# Fitting a minibinder to an Actinomadura sensor domain

How do you grip a surface where oily side chains sit right beside charges and exposed backbone? A binder has to cover the first without stranding the others away from water. That is the problem posed by our target, a sensor domain-containing protein from Actinomadura craniellae.

Target sequence: MAGVLSAGLVLGLPACAAETHGGQTATETAGSASGSASPQVRQVGGGTAGFTLDLPAGWTPVDPATDQSALVRTTFGITTAPQPELLTEIMKEAQEQGGAYALDPASANGDYAAHLSALCSSAGLLGNSIEALKNSTRNLAPSYGAENLQIADVTVAGKPGIRITYARNRKDGIAENVTEIKTPAPGDKSCNLSLTARQGSPIADLDRIIQSFRPE

Starting minibinder, 93 residues: MTLLEFIAKIPEKYNLYLTSFEADFVYIIIMKILKDEGIENEKKIDPKDPDFDPIDIFKKIQVNIENEEEEDEIIDFFVERLLKVLKERRKNK

Predicted complex (target, then binder):
Amino acid sequence: MAGVLSAGLVLGLPACAAETHGGQTATETAGSASGSASPQVRQVGGGTAGFTLDLPAGWTPVDPATDQSALVRTTFGITTAPQPELLTEIMKEAQEQGGAYALDPASANGDYAAHLSALCSSAGLLGNSIEALKNSTRNLAPSYGAENLQIADVTVAGKPGIRITYARNRKDGIAENVTEIKTPAPGDKSCNLSLTARQGSPIADLDRIIQSFRPE
Amino acid sequence: MTLLEFIAKIPEKYNLYLTSFEADFVYIIIMKILKDEGIENEKKIDPKDPDFDPIDIFKKIQVNIENEEEEDEIIDFFVERLLKVLKERRKNK
């Protein structure tokens, strides 16, 4: 079986070693992963973002507001928007606040891949209590085309949160399933993780990604 | 129609597939636009009031639209203002 050197097994890509630039720690040092075809688990967020999240091997961070590839632009709905500037400006603002966007190229079918976004931001006047998060999610659902919306209580990194699932039919014919996590965060903020995939092609690592989501 | 129903027309017209937090951005910015245009002056908004419910505000405000051409014009006005606010927030960093 080729399990040899499956993603994390490219053990020839060690770097850090302390100055023993051995491969055992370089995998977590962002600077050295770029020159290798070996996939690594990457952490996104950190610093002032207010969360951390582990991307599974093979998932890649992207900047959907500026990426020109058909895969990214179609995945994030930019290709079909008649005036996409509103969407890309929202995405720029999310990234300015420390938000992250990523997709899984191995899941690509045509110009669409499973993808995610994560962000902690001020809840503003919508409020960030569990009940406020449920209330805004239910009432704003038409704004994101949600069908069969389900909301449940969940624990996120030891703290209360909500898990949201819904289906969505894009006007370009892509039918999606969305799973989101929202949790209150200090400073009148809330943190959101959104995971989206084509119906019938579920994200294999869904629960692992969710379990790695660590608001502050 | 209510303001809540009207705001949902923005992503519909522009084929936007927002996440819920991106939708939250839109609603938060719409509240700022309404305040700047003086609509809020008819109804006091006090976030510290224990009876304050921002979603209730969106359900109570009525948007009177006479035809599809006027609807499109009002949607485009809000989109232009949303873009302006978003770009100004980046310049303040």

Every structure and binding outcome here is a computer prediction, and nothing has been measured. We compare each mutant with the parent sequence, meaning the best design so far. Replacements are always in the binder.

## Leu4Tyr + Glu12Gln + Lys59Ser + Lys87Arg

Binder Leu4 and Lys59 meet target Asn139, Glu12 makes a backbone hydrogen bond to target Lys171, and Lys87, in helix 5, pairs with target Glu85.

Predicted stability hardly changes, so we keep the parent sequence. Arg87 bridges target Glu85 and Glu89, and Tyr4 reaches target Leu140, while Ser59 lets go. Gains and losses may cancel.

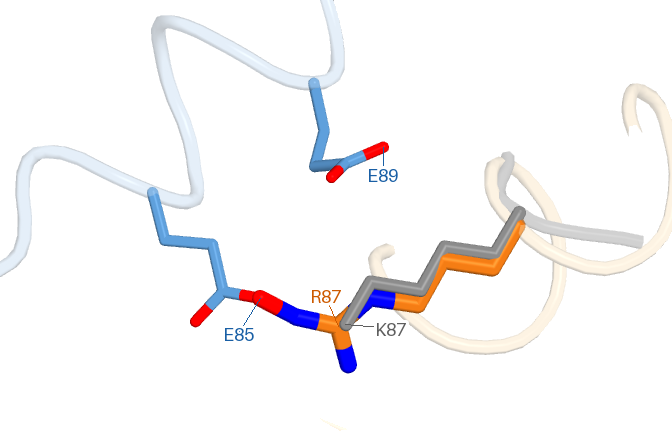
Lys87Arg, with the old side chain gray, the new one orange, and target Glu85 and Glu89 blue. Here and below, any dashes link polar atoms that lie close in one sampled model; some don't hold up in repeat predictions, and the text doesn't count them.

## Leu86Glu

The binder's Leu86, in helix 5, lies against target Glu89, Ile90 and Glu93.

Glutamate here is predicted to destabilize the complex severely. No reliable binding geometry emerges, but putting an acid between acids, while removing hydrophobic cover from Ile90, is a likely cause.

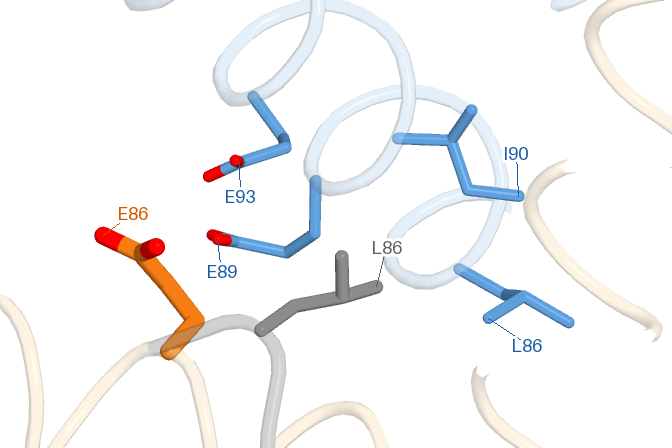
Leu86Glu, overlaid on the parent's pose, with target Leu86, Glu89, Ile90 and Glu93.

## Leu16Gln + Leu83Ile

Both binder leucines touch the target's own Leu86: Leu16 from the loop after helix 1, and Leu83 from helix 5.

The modelled complex is about as stable as before. Gln16 moves to target Leu87, and Ile83 trades target Glu89 for Gln83, suggesting that this patch allows some repacking.

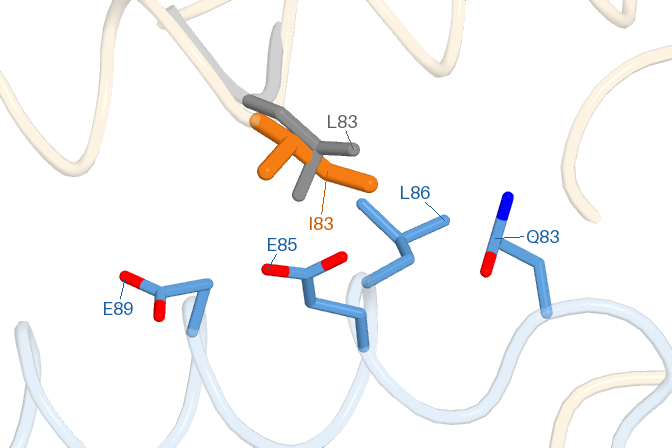
Leu83Ile beside target Gln83, Glu85, Leu86 and Glu89.

## Glu12Ala + Leu18Met + Glu22Arg + Lys59Phe

In binder helix 2, Glu22 rests on target Ile90 and hydrogen-bonds to Tyr101. Binder Glu12, Leu18 and Lys59 bond to target Lys171, Arg168 and Asn139, respectively.

Together, these replacements are predicted to destabilize the complex. Met18 keeps its backbone bond, but the other replaced positions lose their hydrogen bonds, and Arg22 turns toward target Leu87. The cost may well be shared.

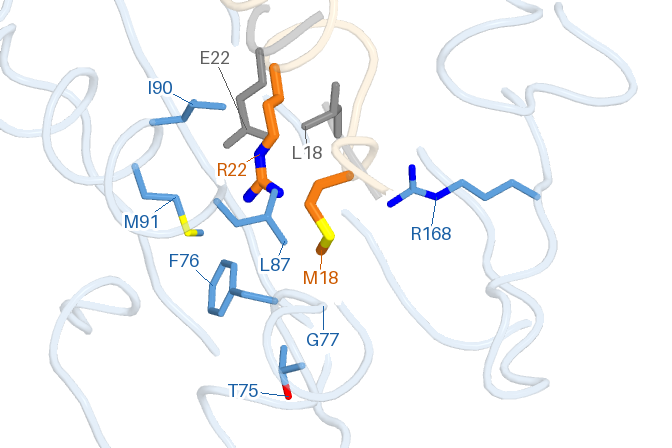
Leu18Met + Glu22Arg among target Gly77, Leu87, Ile90 and Arg168.

## Tyr27Phe

Binder Tyr27, in helix 2, leans on target Leu140 and hydrogen-bonds to Ser143. Phenylalanine removes only the hydroxyl.

The change is predicted to stabilize the complex, and this mutant becomes the parent sequence. The ring now contacts target Leu126 and Leu140. Apparently a fully nonpolar group among these leucines is worth more than the bond to serine.

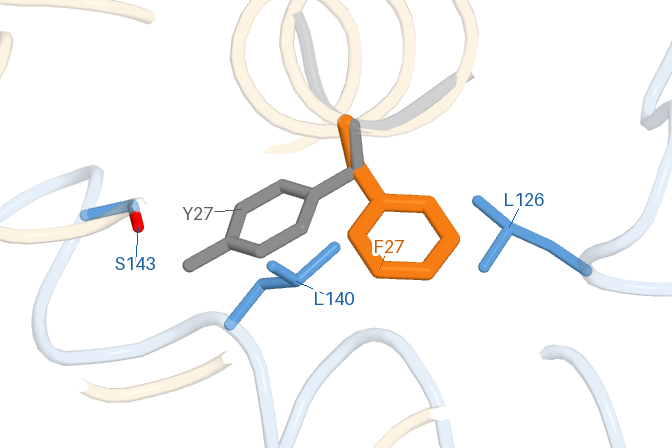
Tyr27Phe with target Leu126, Leu140 and Ser143.

## Leu4Glu + Tyr14Asp + Phe25Val + Val26Leu

In binder helix 1, Leu4 covers target Asn139 and Leu140, and Tyr14 covers target Gln83 and Leu86. In helix 2, Phe25 meets target Glu93, and Val26 grazes target Ile90.

We see a large predicted destabilization. Val25 and Leu26 both reach Ile90, but the new acids leave the target leucines, and binder Glu12 and Asn15 each lose a hydrogen bond. A loosened helix 1 could be responsible.

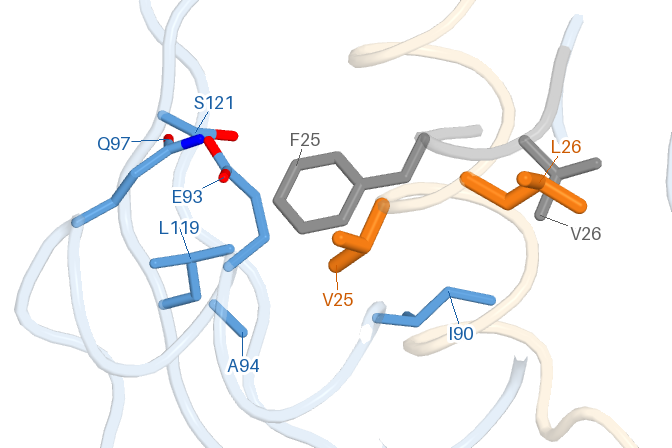
Phe25Val + Val26Leu near target Ile90, Glu93 and Ala94.

## Lys13Tyr + Tyr17Glu + Leu18Gln + Ile28Tyr

In the binder's loop, Tyr17 lies on target Gly77 and Arg170 and bonds to the backbone of Lys171, while Leu18 bonds to target Arg168. Lys13 brushes target Pro82, and Ile28 touches target Leu126.

This combination is predicted to destabilize the complex greatly, leaving no trustworthy pose. Losing the Tyr17 ring is a plausible cause, though we cannot separate it from the rest.

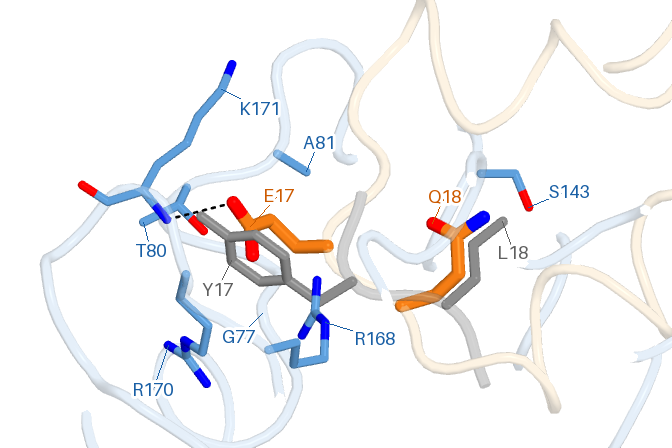
Tyr17Glu + Leu18Gln with target Gly77, Arg168, Arg170 and Lys171.

## Leu4Phe

Back in helix 1, binder Leu4 sits against target Asn139 and Leu140.

Phenylalanine is expected to destabilize the complex. It keeps only Asn139, while binder Ala8 leaves target Pro142 and Phe27 leaves target Leu126. The ring may disturb nearby packing in this parent, although tyrosine was tolerated in different company, so size alone is no explanation.

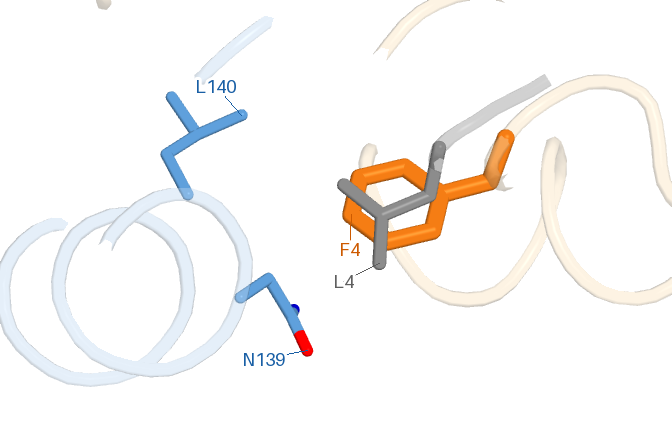
Leu4Phe against target Asn139 and Leu140.

## Leu86Gln

Now binder Leu86, nestled among target Glu89, Ile90 and Glu93, becomes polar but uncharged.

The prediction is destabilization, though less than with glutamate. Gln86 still touches Ile90 and even hydrogen-bonds to Glu93, but some hydrophobic contacts elsewhere disappear. Charge therefore seems to be only part of glutamate's problem: this spot probably prefers a nonpolar side chain.

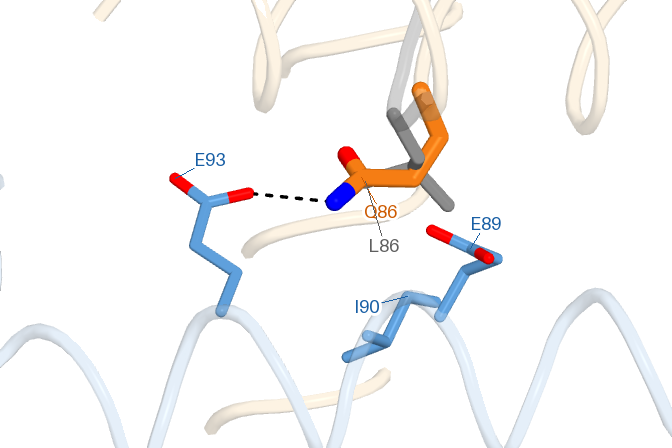
Leu86Gln among target Glu89, Ile90 and Glu93.

## Phe52Tyr + Leu82Arg + Lys87Val + Lys93Asp

Binder Phe52, in a loop, touches target Leu125. Along helix 5, Leu82 meets target Leu86 and Lys87 pairs with target Glu85, while terminal Lys93 skims target Glu96.

The computed complex is strongly destabilized. Tyr52 gains a bond to the Leu125 backbone, but the Glu85 salt bridge goes, and binder Leu86 loses target Ile90 and Glu93. A less positive tail may sit poorly against this acidic helix.

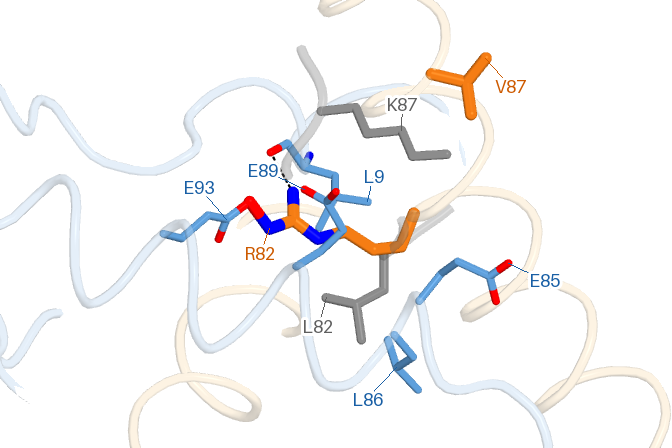
Leu82Arg + Lys87Val facing target Glu85, Leu86, Glu89 and Glu93.

## Lys13Tyr + Leu86His

Binder Lys13 only just reaches target Pro82, whereas binder Leu86 is seated on target Ile90 and its neighboring glutamates.

The pair is predicted to destabilize the complex sharply. Tyr13 makes no lasting contact, and His86 keeps the glutamates but loses Ile90. Histidine is not tested alone, but the result fits a need for hydrophobic packing at 86.

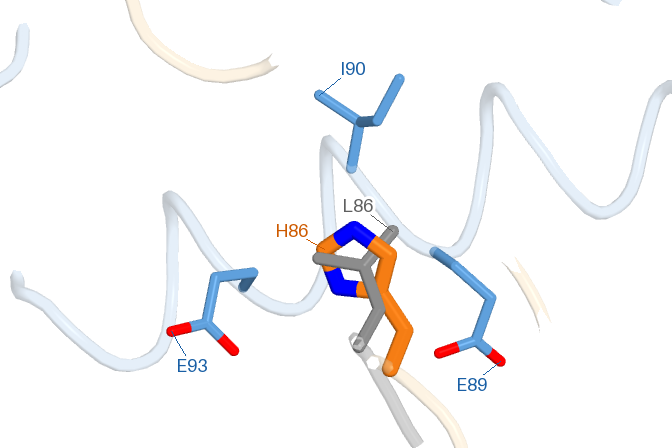
Leu86His beside target Glu89, Ile90 and Glu93.

## Leu4Arg + Ala8Lys + Lys13Arg + Ser20Glu

At the start of binder helix 2, Ser20 touches target Tyr144 and hydrogen-bonds to Glu180 and Lys182. Binder Leu4, Ala8 and Lys13 lie by target Leu140, Pro142 and Pro82, respectively.

Here the predicted destabilization is large. Glu20 forms a salt bridge with Lys182 but crowds the like charge of Glu180, and Arg4 gives up Leu140. Repulsion in a tight polar site may contribute.

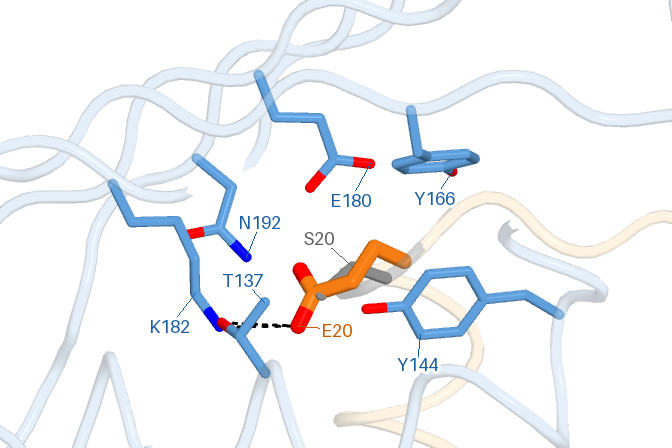
Ser20Glu with target Tyr144, Glu180, Lys182 and Asn192.

## Lys13Arg + Glu22Leu + Phe25Trp + Ile28Tyr

Along binder helix 2, Glu22 meets target Ile90 and Tyr101, Phe25 meets target Glu93, and Ile28 meets target Leu126. Lys13 is peripheral, near target Pro82.

These replacements are predicted to destabilize the complex heavily. The binder shifts, Trp25 and Tyr28 find no steady partners, and Ser20 loses target Tyr144 and Glu180. Perhaps the bulkier rings keep the helix from seating.

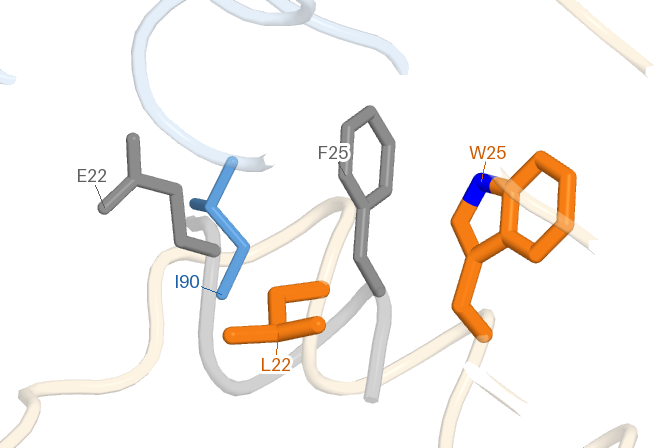
Glu22Leu + Phe25Trp near target Ile90, with the parent overlaid on the mutant's pose.

## Lys13Arg + Phe21Leu + Ala23Val + Phe27Val

Binder Phe21, in helix 2, contacts target Leu119, Ser121 and Asn192. Ala23 touches target Tyr144, Phe27 spans target Leu126 and Leu140, and Lys13 grazes target Pro82.

Predicted stability stays level, and the parent sequence stands. Leu21 retains Leu119 and Asn192, Val27 keeps both leucines, and Val23 adds target Leu140 and Ser143. Aromatic rings seem dispensable here, at least with Val23 alongside.

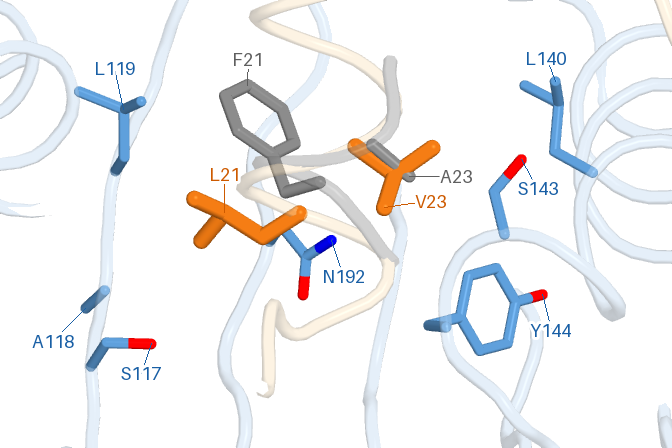
Phe21Leu + Ala23Val among target Leu119, Leu140, Tyr144 and Asn192.

## Glu12Gln + Lys93Arg

Binder Glu12, in helix 1, holds target Lys171 through its backbone. At the chain's end, Lys93 lightly touches target Glu96.

This mutant is predicted to stabilize the complex, and we carry it forward. Gln12 adds a hydrogen bond to the backbone of target Pro142, Arg93 brushes target Glu93 and Glu96, and binder Asp24 bonds to target Ser136. These polar contacts may explain the gain, but Glu12Gln appeared earlier in a neutral mutant, so neither replacement earns sole credit.

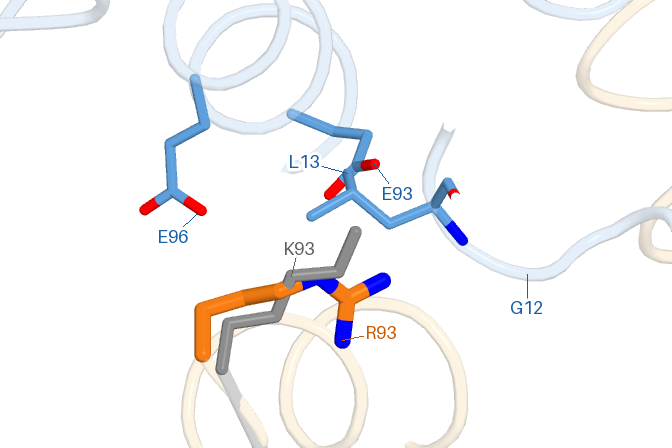
Lys93Arg near target Glu93 and Glu96, with the previous binder overlaid on the mutant's pose.

## Glu22Leu + Phe27Met + Lys43His + Lys87Ser

Binder Glu22 bonds to target Tyr101, Phe27 covers target Leu126 and Leu140, and Lys87 pairs with target Glu85. Lys43, in helix 3, has no steady partner.

The complex is predicted to be neither stabilized nor destabilized, so nothing is adopted. Leu22 still rests on target Ile90, and Met27 on both leucines. The Tyr101 bond and Glu85 salt bridge vanish, suggesting that neither is essential.

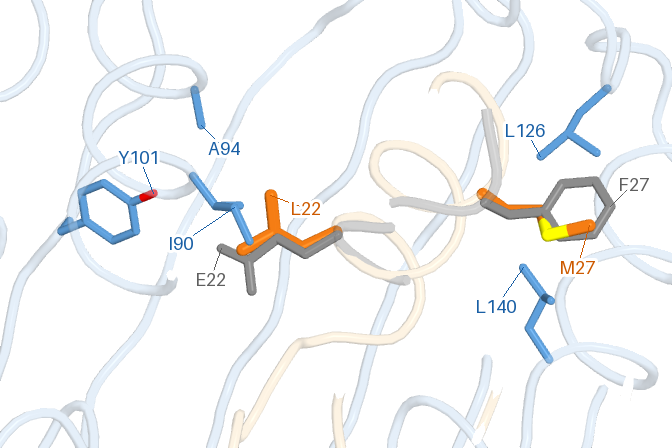
Glu22Leu + Phe27Met with target Ile90, Tyr101, Leu126 and Leu140.

## Ile7Thr + Asn15Thr + Phe21Ala + Asn41Arg

Binder Ile7 skims target Ser143, and loop residue Asn15 bonds to target Thr80 and Lys171. Phe21 lies against target Leu119, Ser121, Ser190 and Asn192, while Asn41, in helix 3, makes no lasting contact.

The set is predicted to stabilize the complex and becomes the parent sequence. Thr15 now merely touches Lys171, Ala21 keeps only Asn192, and Thr7 and Arg41 add no contacts. Elsewhere, binder Tyr17 gains target Arg168, and Pro54 gains target Leu126. The contacts do not readily explain this improvement.

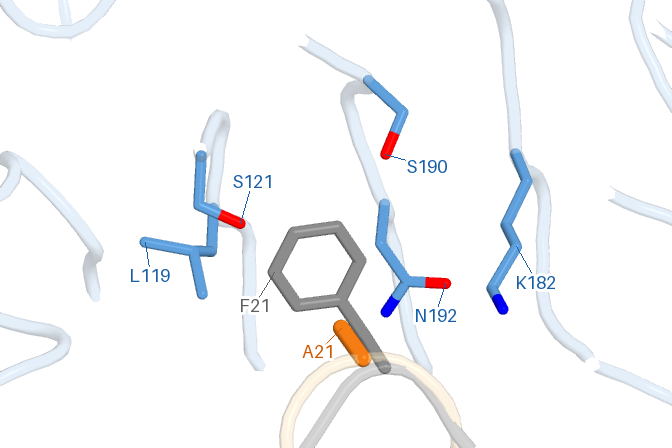
Phe21Ala with target Leu119, Ser121, Ser190 and Asn192.

## Ile7Thr + Glu12Gln + Asn15Thr + Phe21Ala + Tyr27Phe + Asn41Arg + Lys93Arg

These accumulated replacements give the best design overall, with a confidently modelled interface and a complex predicted to be far more stable than the starting one.

Final sequence: MTLLEFTAKIPQKYTLYLTSAEADFVFIIIMKILKDEGIEREKKIDPKDPDFDPIDIFKKIQVNIENEEEEDEIIDFFVERLLKVLKERRKNR

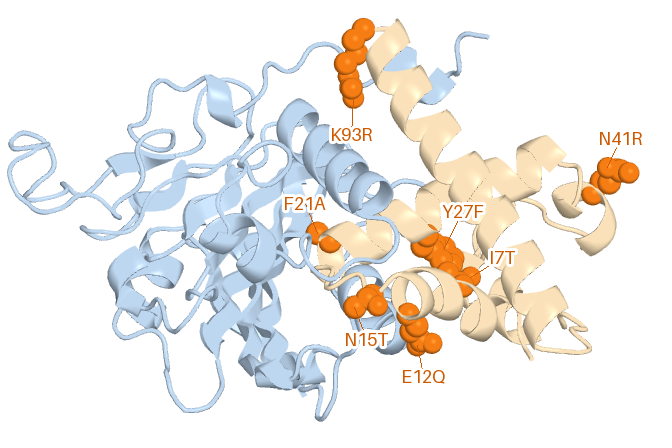
The whole final complex, with the target pale blue, the binder pale orange, and side chains that differ from the start as orange spheres.

So what does this target want? The predictions favor a binder whose loop lays Tyr17 and the Leu18 backbone along target Arg168 to Lys171, followed by a small, polar Ser20 at target Glu180 and Lys182. That evidence comes from contacts and combined replacements, as does the support for Gln12, Arg93 and a side chain as small as alanine at 21.

The clearest preferences are hydrophobic. Binder position 27 favors a nonpolar side chain against target Leu126 and Leu140, position 86 favors leucine over target Ile90, and position 4 prefers leucine to phenylalanine. Basic residues near the binder's end complement the target's acidic helix, although Lys87 appears expendable.

Above all, the predictions argue against polar or acidic residues at binder position 86. More tentatively, they disfavor acids at 17 and 20, and larger rings at 25 and 28.